Mutating a minibinder against a Papaver ubiquitin-like domain-containing protein

The target is a ubiquitin-like domain-containing protein from Papaver, possibly just one domain of it.

Target sequence: MSAVTSVGLEDYGTATREQAGFITVKVIYNVDKTEIFFRIRSNVQLCKLMIAYGARKDLDIKYLRFLFNGIVIKPHQTPIKLGMEDGDEIDCMQEVGGGGYAYANHQT

Starting binder sequence: MLSKKERLLAILYREDIEILDKPGGPPDPFSVVKNRAPDVDFDNPKEYEEFMKLAQEVIKERIEERKKAKKKQ

Predicted complex (target, then binder):
Amino acid sequence: MSAVTSVGLEDYGTATREQAGFITVKVIYNVDKTEIFFRIRSNVQLCKLMIAYGARKDLDIKYLRFLFNGIVIKPHQTPIKLGMEDGDEIDCMQEVGGGGYAYANHQT
Amino acid sequence: MLSKKERLLAILYREDIEILDKPGGPPDPFSVVKNRAPDVDFDNPKEYEEFMKLAQEVIKERIEERKKAKKKQ
Repeated sequence: MSAVTSVGLEDYGTATREQAGFITVKVIYNVDKTEIFFRIRSNVQLCKLMIAYGARKDLDIKYLRFLFNGIVIKPHQTPIKLGMEDGDEIDCMQEVGGGGYAYANHQT
Repeated sequence: MLSKKERLLAILYREDIEILDKPGGPPDPFSVVKNRAPDVDFDNPKEYEEFMKLAQEVIKERIEERKKAKKKQ
């Protein structure tokens, strides 16, 4: 640990990334019920998954909500922090006219 | 010279994410990138914002092309 010269900037991101295993999660698009499977490291920030999904489906993610167990996923959250396991599902909901159904199910 | 989309995909699919069309299947070619990009430190606010800007640009370009063809309904 020679980090005494670089105190305040540790390698905690690198160490976490190296140990993370992969899980496979399914993203279900509510509009058309299509499914895309992602194999992701359990410490990946889920904004990365959201962007990957939007790029693959050609969808603007600002009009989408991604839910795990009914709770909207925040960009900095990771599978391991949310307790996601292999085979888990993420619901992708679109925001359409009529009041945005996603916010009606929970407060965040 | 890589396009914005190719740069985005190289960062996204560096080694952290793969798309599968079915469980246990081979990677979807969309997530198989030929170009390598440096890791992005998502805990560094500057790097995070630059990455989000790139992603937004790619998505906006794709949506503008779709809007010329049809309006989302």

Every structure, and every gain, loss or tie described here, is a computational estimate rather than a measurement.

1. Binder mutations S31->L + D43->N rank lower than the starting design, which remains the current lead. Of these two loop residues, D43 originally hydrogen-bonds to target Q45, while S31 has no stable contact. The variant cannot be placed reliably on the target, so contacts cannot explain the loss.

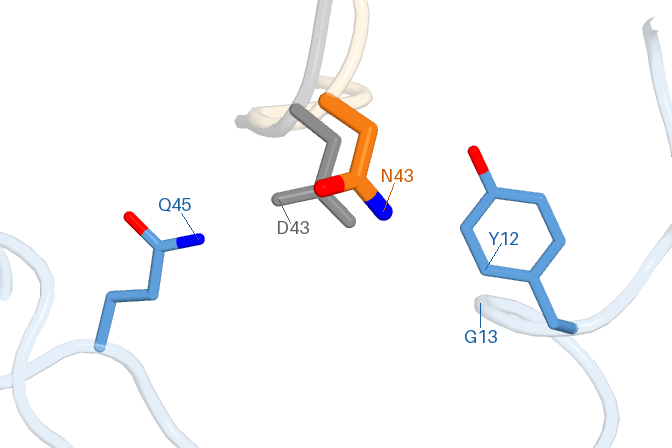
D43->N overlaid on the earlier pose, with the old side chain gray, the new one orange and target Y12, G13 and Q45 blue. The close-ups each come from a single predicted structure, whose polar contacts are dashed; a bond that most other predictions lack is treated as absent in the text.

2. I17->M + R36->P ties with the current lead and is not kept. On the binder's strand, methionine retains contact with target F38, I40 and K48 but trades V44 for L49 and A52, suggesting that either hydrophobic side chain suits this patch. Loop position 36 makes no lasting contact in either form.

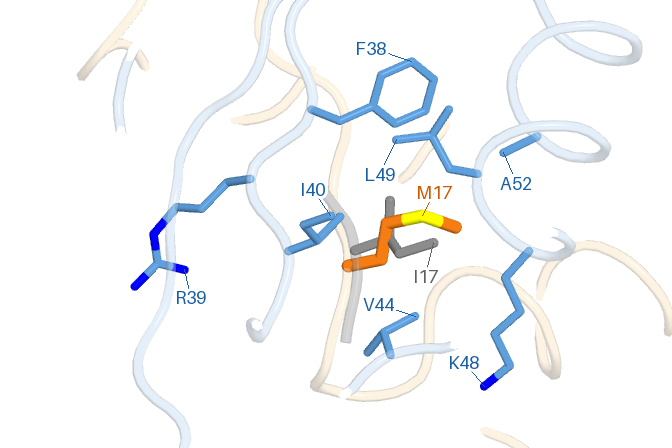
I17->M among target F38, I40, V44, K48, L49 and A52.

3. Y13->F + I17->M + K70->A comes out ahead in the prediction and becomes the current lead. Binder loop residue 13 loses its hydroxyl but still rests against target A52, M17 repeats its new contacts, and position 70 in the second helix stays outside the interface. Binder L20 loses its packing against target F37. Since M17 earlier accompanied a tie, a less polar ring beside the target's alanine may help, though no mutation is isolated.

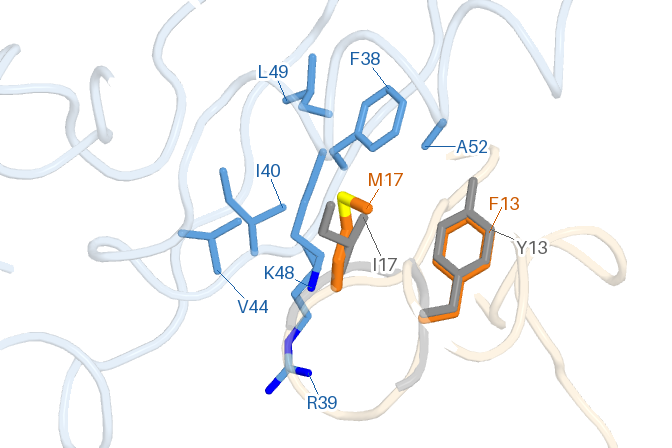
I17->M and Y13->F with target F38, I40, K48, L49 and A52.

4. L20->I + D43->N leaves predicted affinity about unchanged, and the current lead stands. Binder strand residue 20 keeps its backbone hydrogen bond to target F37 and its packing against R39, and now also touches the F37 side chain. Binder N43 preserves the hydrogen bond to target Q45, which apparently needs no negative charge.

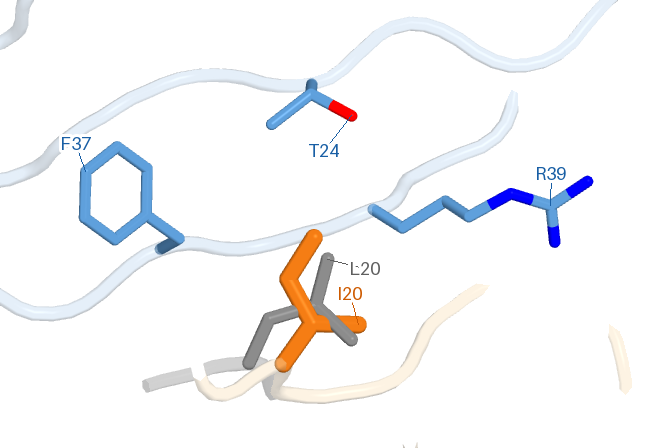
L20->I beside target T24, F37 and R39.

5. L20->M + R62->Q ranks level with the current lead and is set aside. Binder M20 also adds packing against target F37. In the second helix, Q62 replaces a salt bridge to target D58 with hydrogen bonds to D58 and the A55 backbone. These bonds, and a salt bridge gained between binder D16 and target R41, may offset the lost charge pair.

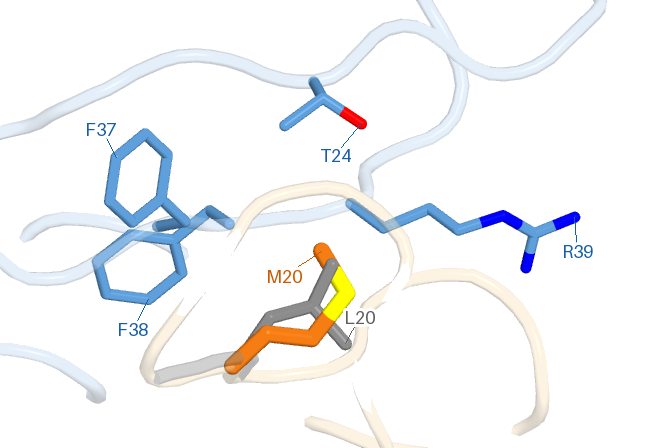
L20->M beside target T24, F37, F38 and R39.

6. M17->A + Y48->L is inferior by the score and is dropped. Binder M17 reaches target F38, I40, K48, L49 and A52, whereas alanine only grazes R39 and I40. In the second helix, L48 loses the tyrosine's contact with target C47. Reduced hydrophobic burial is the likely cost, at either site or both.

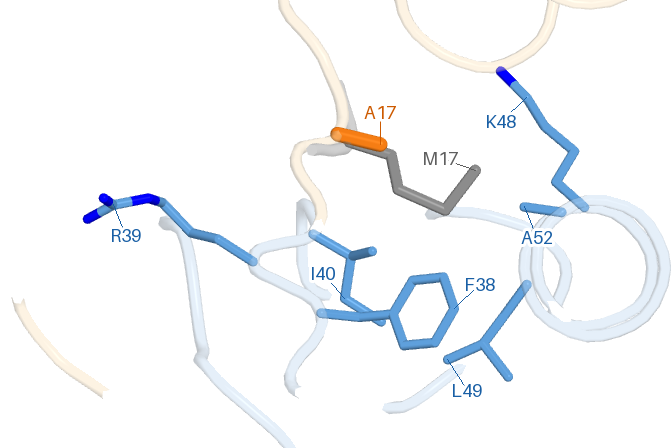
M17->A facing target F38, I40, K48, L49 and A52.

7. With D16->V + F30->W + F42->H, predicted affinity is far lower, so the current lead stays. All three are binder loop positions. D16 forms a backbone hydrogen bond with target R41 and a salt bridge with K48; binder F30 covers target A55 and R56; binder F42 covers target Q45, C47 and K48. Removing a charge and altering two rings could disturb all of this, but the variant's placement is too uncertain to tell.

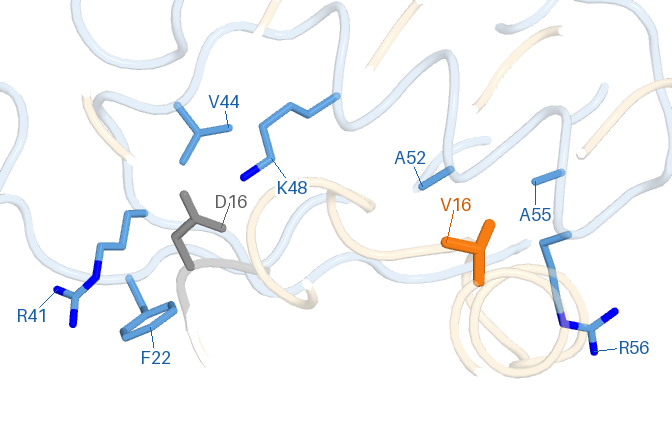
D16->V overlaid on the earlier pose, near target F22, R41, V44 and K48.

8. E18->Q + F51->V ranks higher, and both mutations are carried forward. Binder strand residue 18 gives up its salt bridge and packing with target R39, keeping only the backbone hydrogen bond. In the second helix, the smaller V51 still meets target I51. Binder L8 and A55 lose their packing there, while binder M52 gains target I61. The helix may settle more comfortably, but the contacts do not clearly explain the gain.

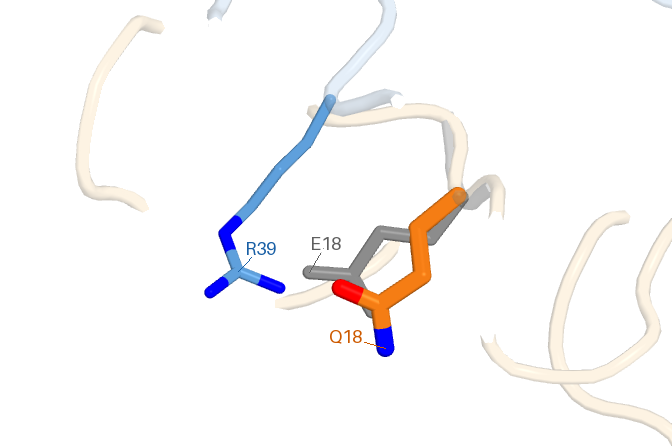
E18->Q next to target R39.

9. F42->T + I59->Q comes out behind in the prediction and is discarded. Binder T42 still touches target C47 and K48 and adds a hydrogen bond to Q45, but binder D16 switches its salt bridge from target K48 to R41. In the second helix, Q59 loses the isoleucine's packing against target L59. The new hydrogen bond apparently does not repay the loss of nonpolar surface.

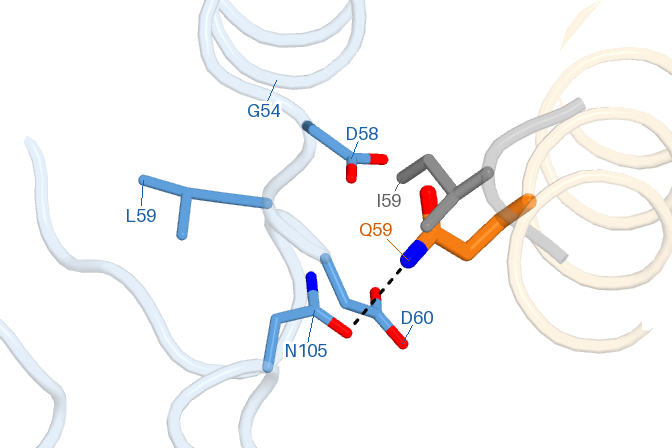
I59->Q near target G54, D58, L59 and D60.

10. Q18->Y + F42->N + A55->S ranks far lower than the current lead, which is retained. Binder Y18 adds packing against target F22 and R39, and S55 in the second helix meets target I51. However, binder N42 loses the ring's contacts with target C47 and K48, and its neighbor D43 loses the bond to target Q45. Release of this loop plausibly outweighs the added contacts.

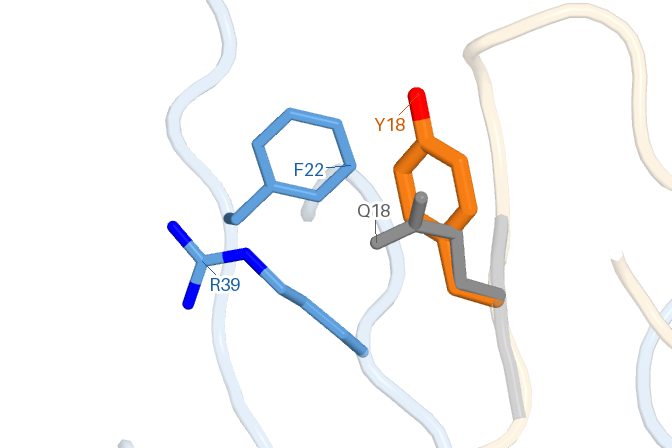
Q18->Y with target F22 and R39.

11. I19->V + D21->K + I59->N makes little difference by the score and is not adopted. On the strand, the shorter V19 keeps target F38 but loses I36 and R56. Binder loop residue 21 only brushes target F37 with either charge. Binder N59 gives up packing against target L59, and this tolerance suggests that F42->T was the costlier mutation in step 9.

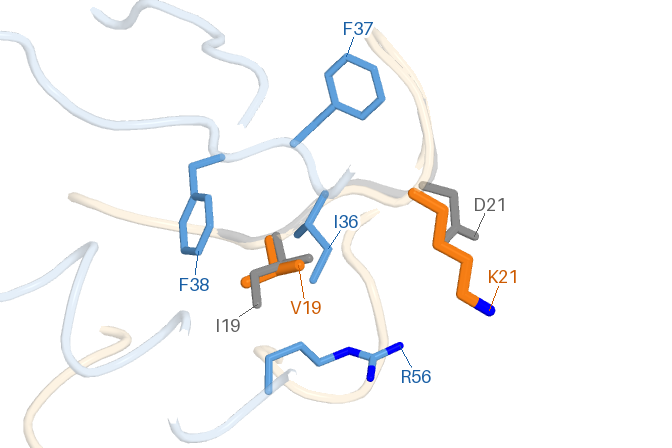
I19->V and D21->K with target I36, F37, F38 and R56.

12. L20->A + F30->S falls far behind in the prediction and is rejected. Binder A20 keeps its backbone bond to target F37 but no longer lies against R39. Binder S30 merely skims target R56, where phenylalanine covered both A55 and R56. Large nonpolar groups probably help by burying the hydrocarbon stems of these arginines, although the two mutations' effects cannot be separated.

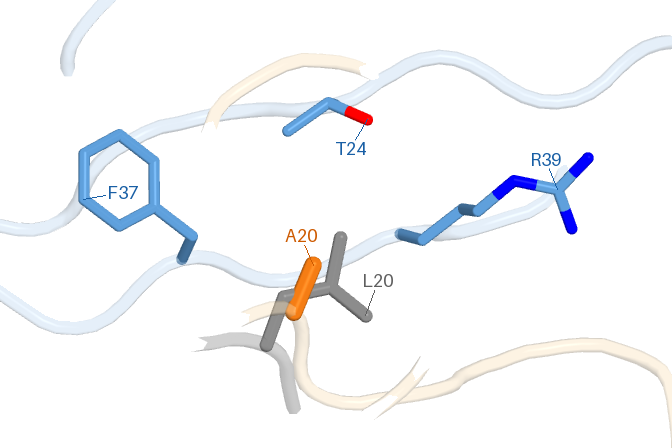
L20->A beside target T24, F37 and R39.

13. Predicted affinity is lower for F13->Y + Q18->V, so neither is kept. Binder residue 13 still touches target A52, and residue 18 keeps its backbone bond to target R39, leaving the loss unexplained by contacts. A preference for phenylalanine would agree with step 3, but valine could equally be responsible.

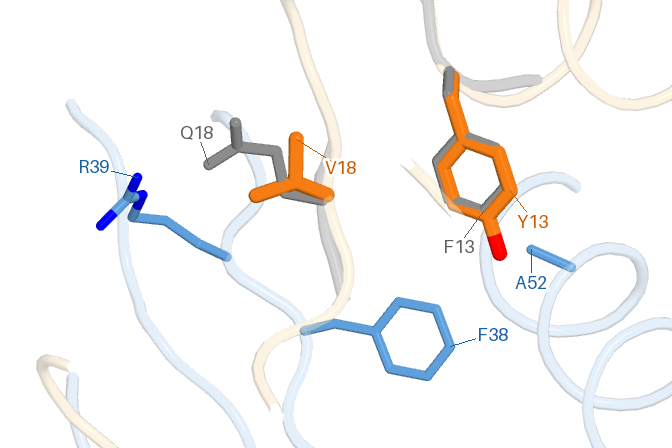
Q18->V and F13->Y with target F38, R39 and A52.

14. D43->N + K72->N is superior by the score and gives the new current lead. Binder N43 maintains the hydrogen bond to target Q45, and position 72, at the end of the second helix, has no persistent contact before or after. The contacts offer no explanation, and D43->N has already accompanied both a loss and a tie.

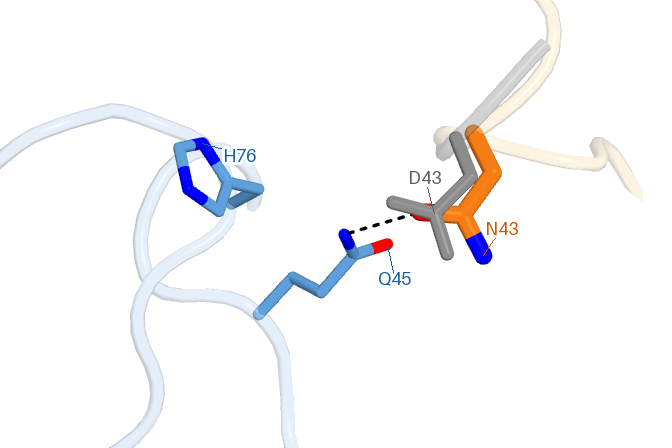
D43->N near target Q45 and H76.

15. M52->L alone ranks higher and joins the current lead. From the binder's second helix, leucine touches the same target residues as methionine, I51 and I61. Its branched, less flexible side chain may fit these isoleucines more snugly or lose less freedom on binding.

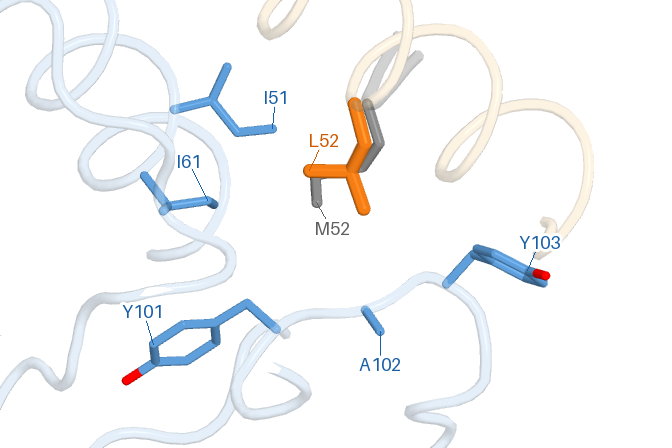
M52->L with target I51, I61, Y101, A102 and Y103.

16. E15->A + P23->F is far inferior by the score, and the current lead holds. In the binder loops flanking the strand, E15 originally just brushes target F22 and R41, while P23 sits against target F37. Exchanging rigid proline for a bulky ring might distort its loop, but no dependable model of the complex shows the cause.

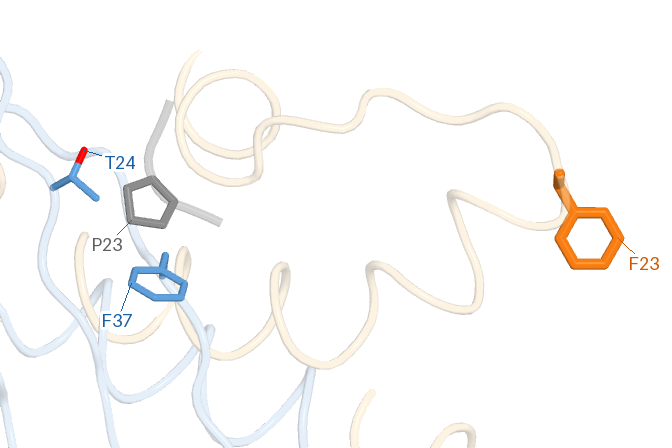
P23->F overlaid on the earlier pose, beside target T24 and F37.

The best design comes from step 15 and carries Y13->F + I17->M + E18->Q + D43->N + F51->V + M52->L + K70->A + K72->N. It ranks far higher than the start, and its interface is predicted with confidence.

Final binder sequence: MLSKKERLLAILFREDMQILDKPGGPPDPFSVVKNRAPDVDFNNPKEYEEVLKLAQEVIKERIEERKKAAKNQ

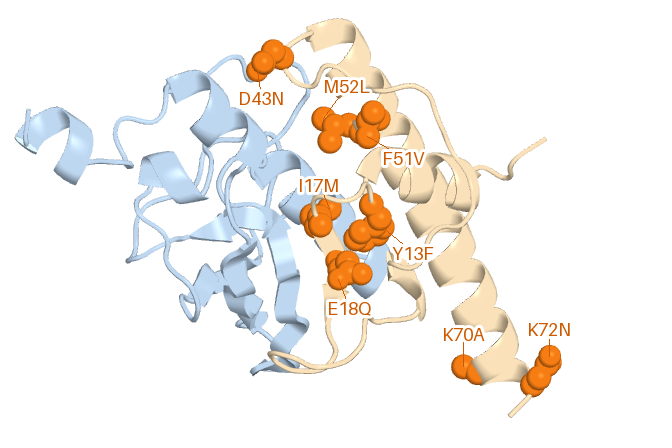
The final complex, with the target pale blue, the binder pale orange and side chains that differ from the start as orange spheres.

The predictions favor a binder whose residues 16, 18 and 20 make backbone hydrogen bonds to target R41, R39 and F37. Along this strand they favor sizable hydrophobic side chains: methionine or isoleucine at 17 against target F38 and I40, and leucine, isoleucine or methionine at 20 against target R39. Glutamine suffices at 18. In the loops, they favor binder F30 over target A55 and R56, binder F42 over target C47 and K48, and possibly binder F13 beside target A52. Binder V51 and L52 cover target I51, with leucine at 52 the only preference tested alone.

Around this core, the best model pairs binder D16 with target K48, binder D28 with target R56, binder N43 with target Q45, and binder R62 and R66 with target D58, although glutamine appears tolerable at 62. On the evidence of combined mutations, the predictions favor avoiding alanine at binder positions 17 and 20, any replacement of F30 or F42 and, less certainly, the loss of D16, P23 or Y48.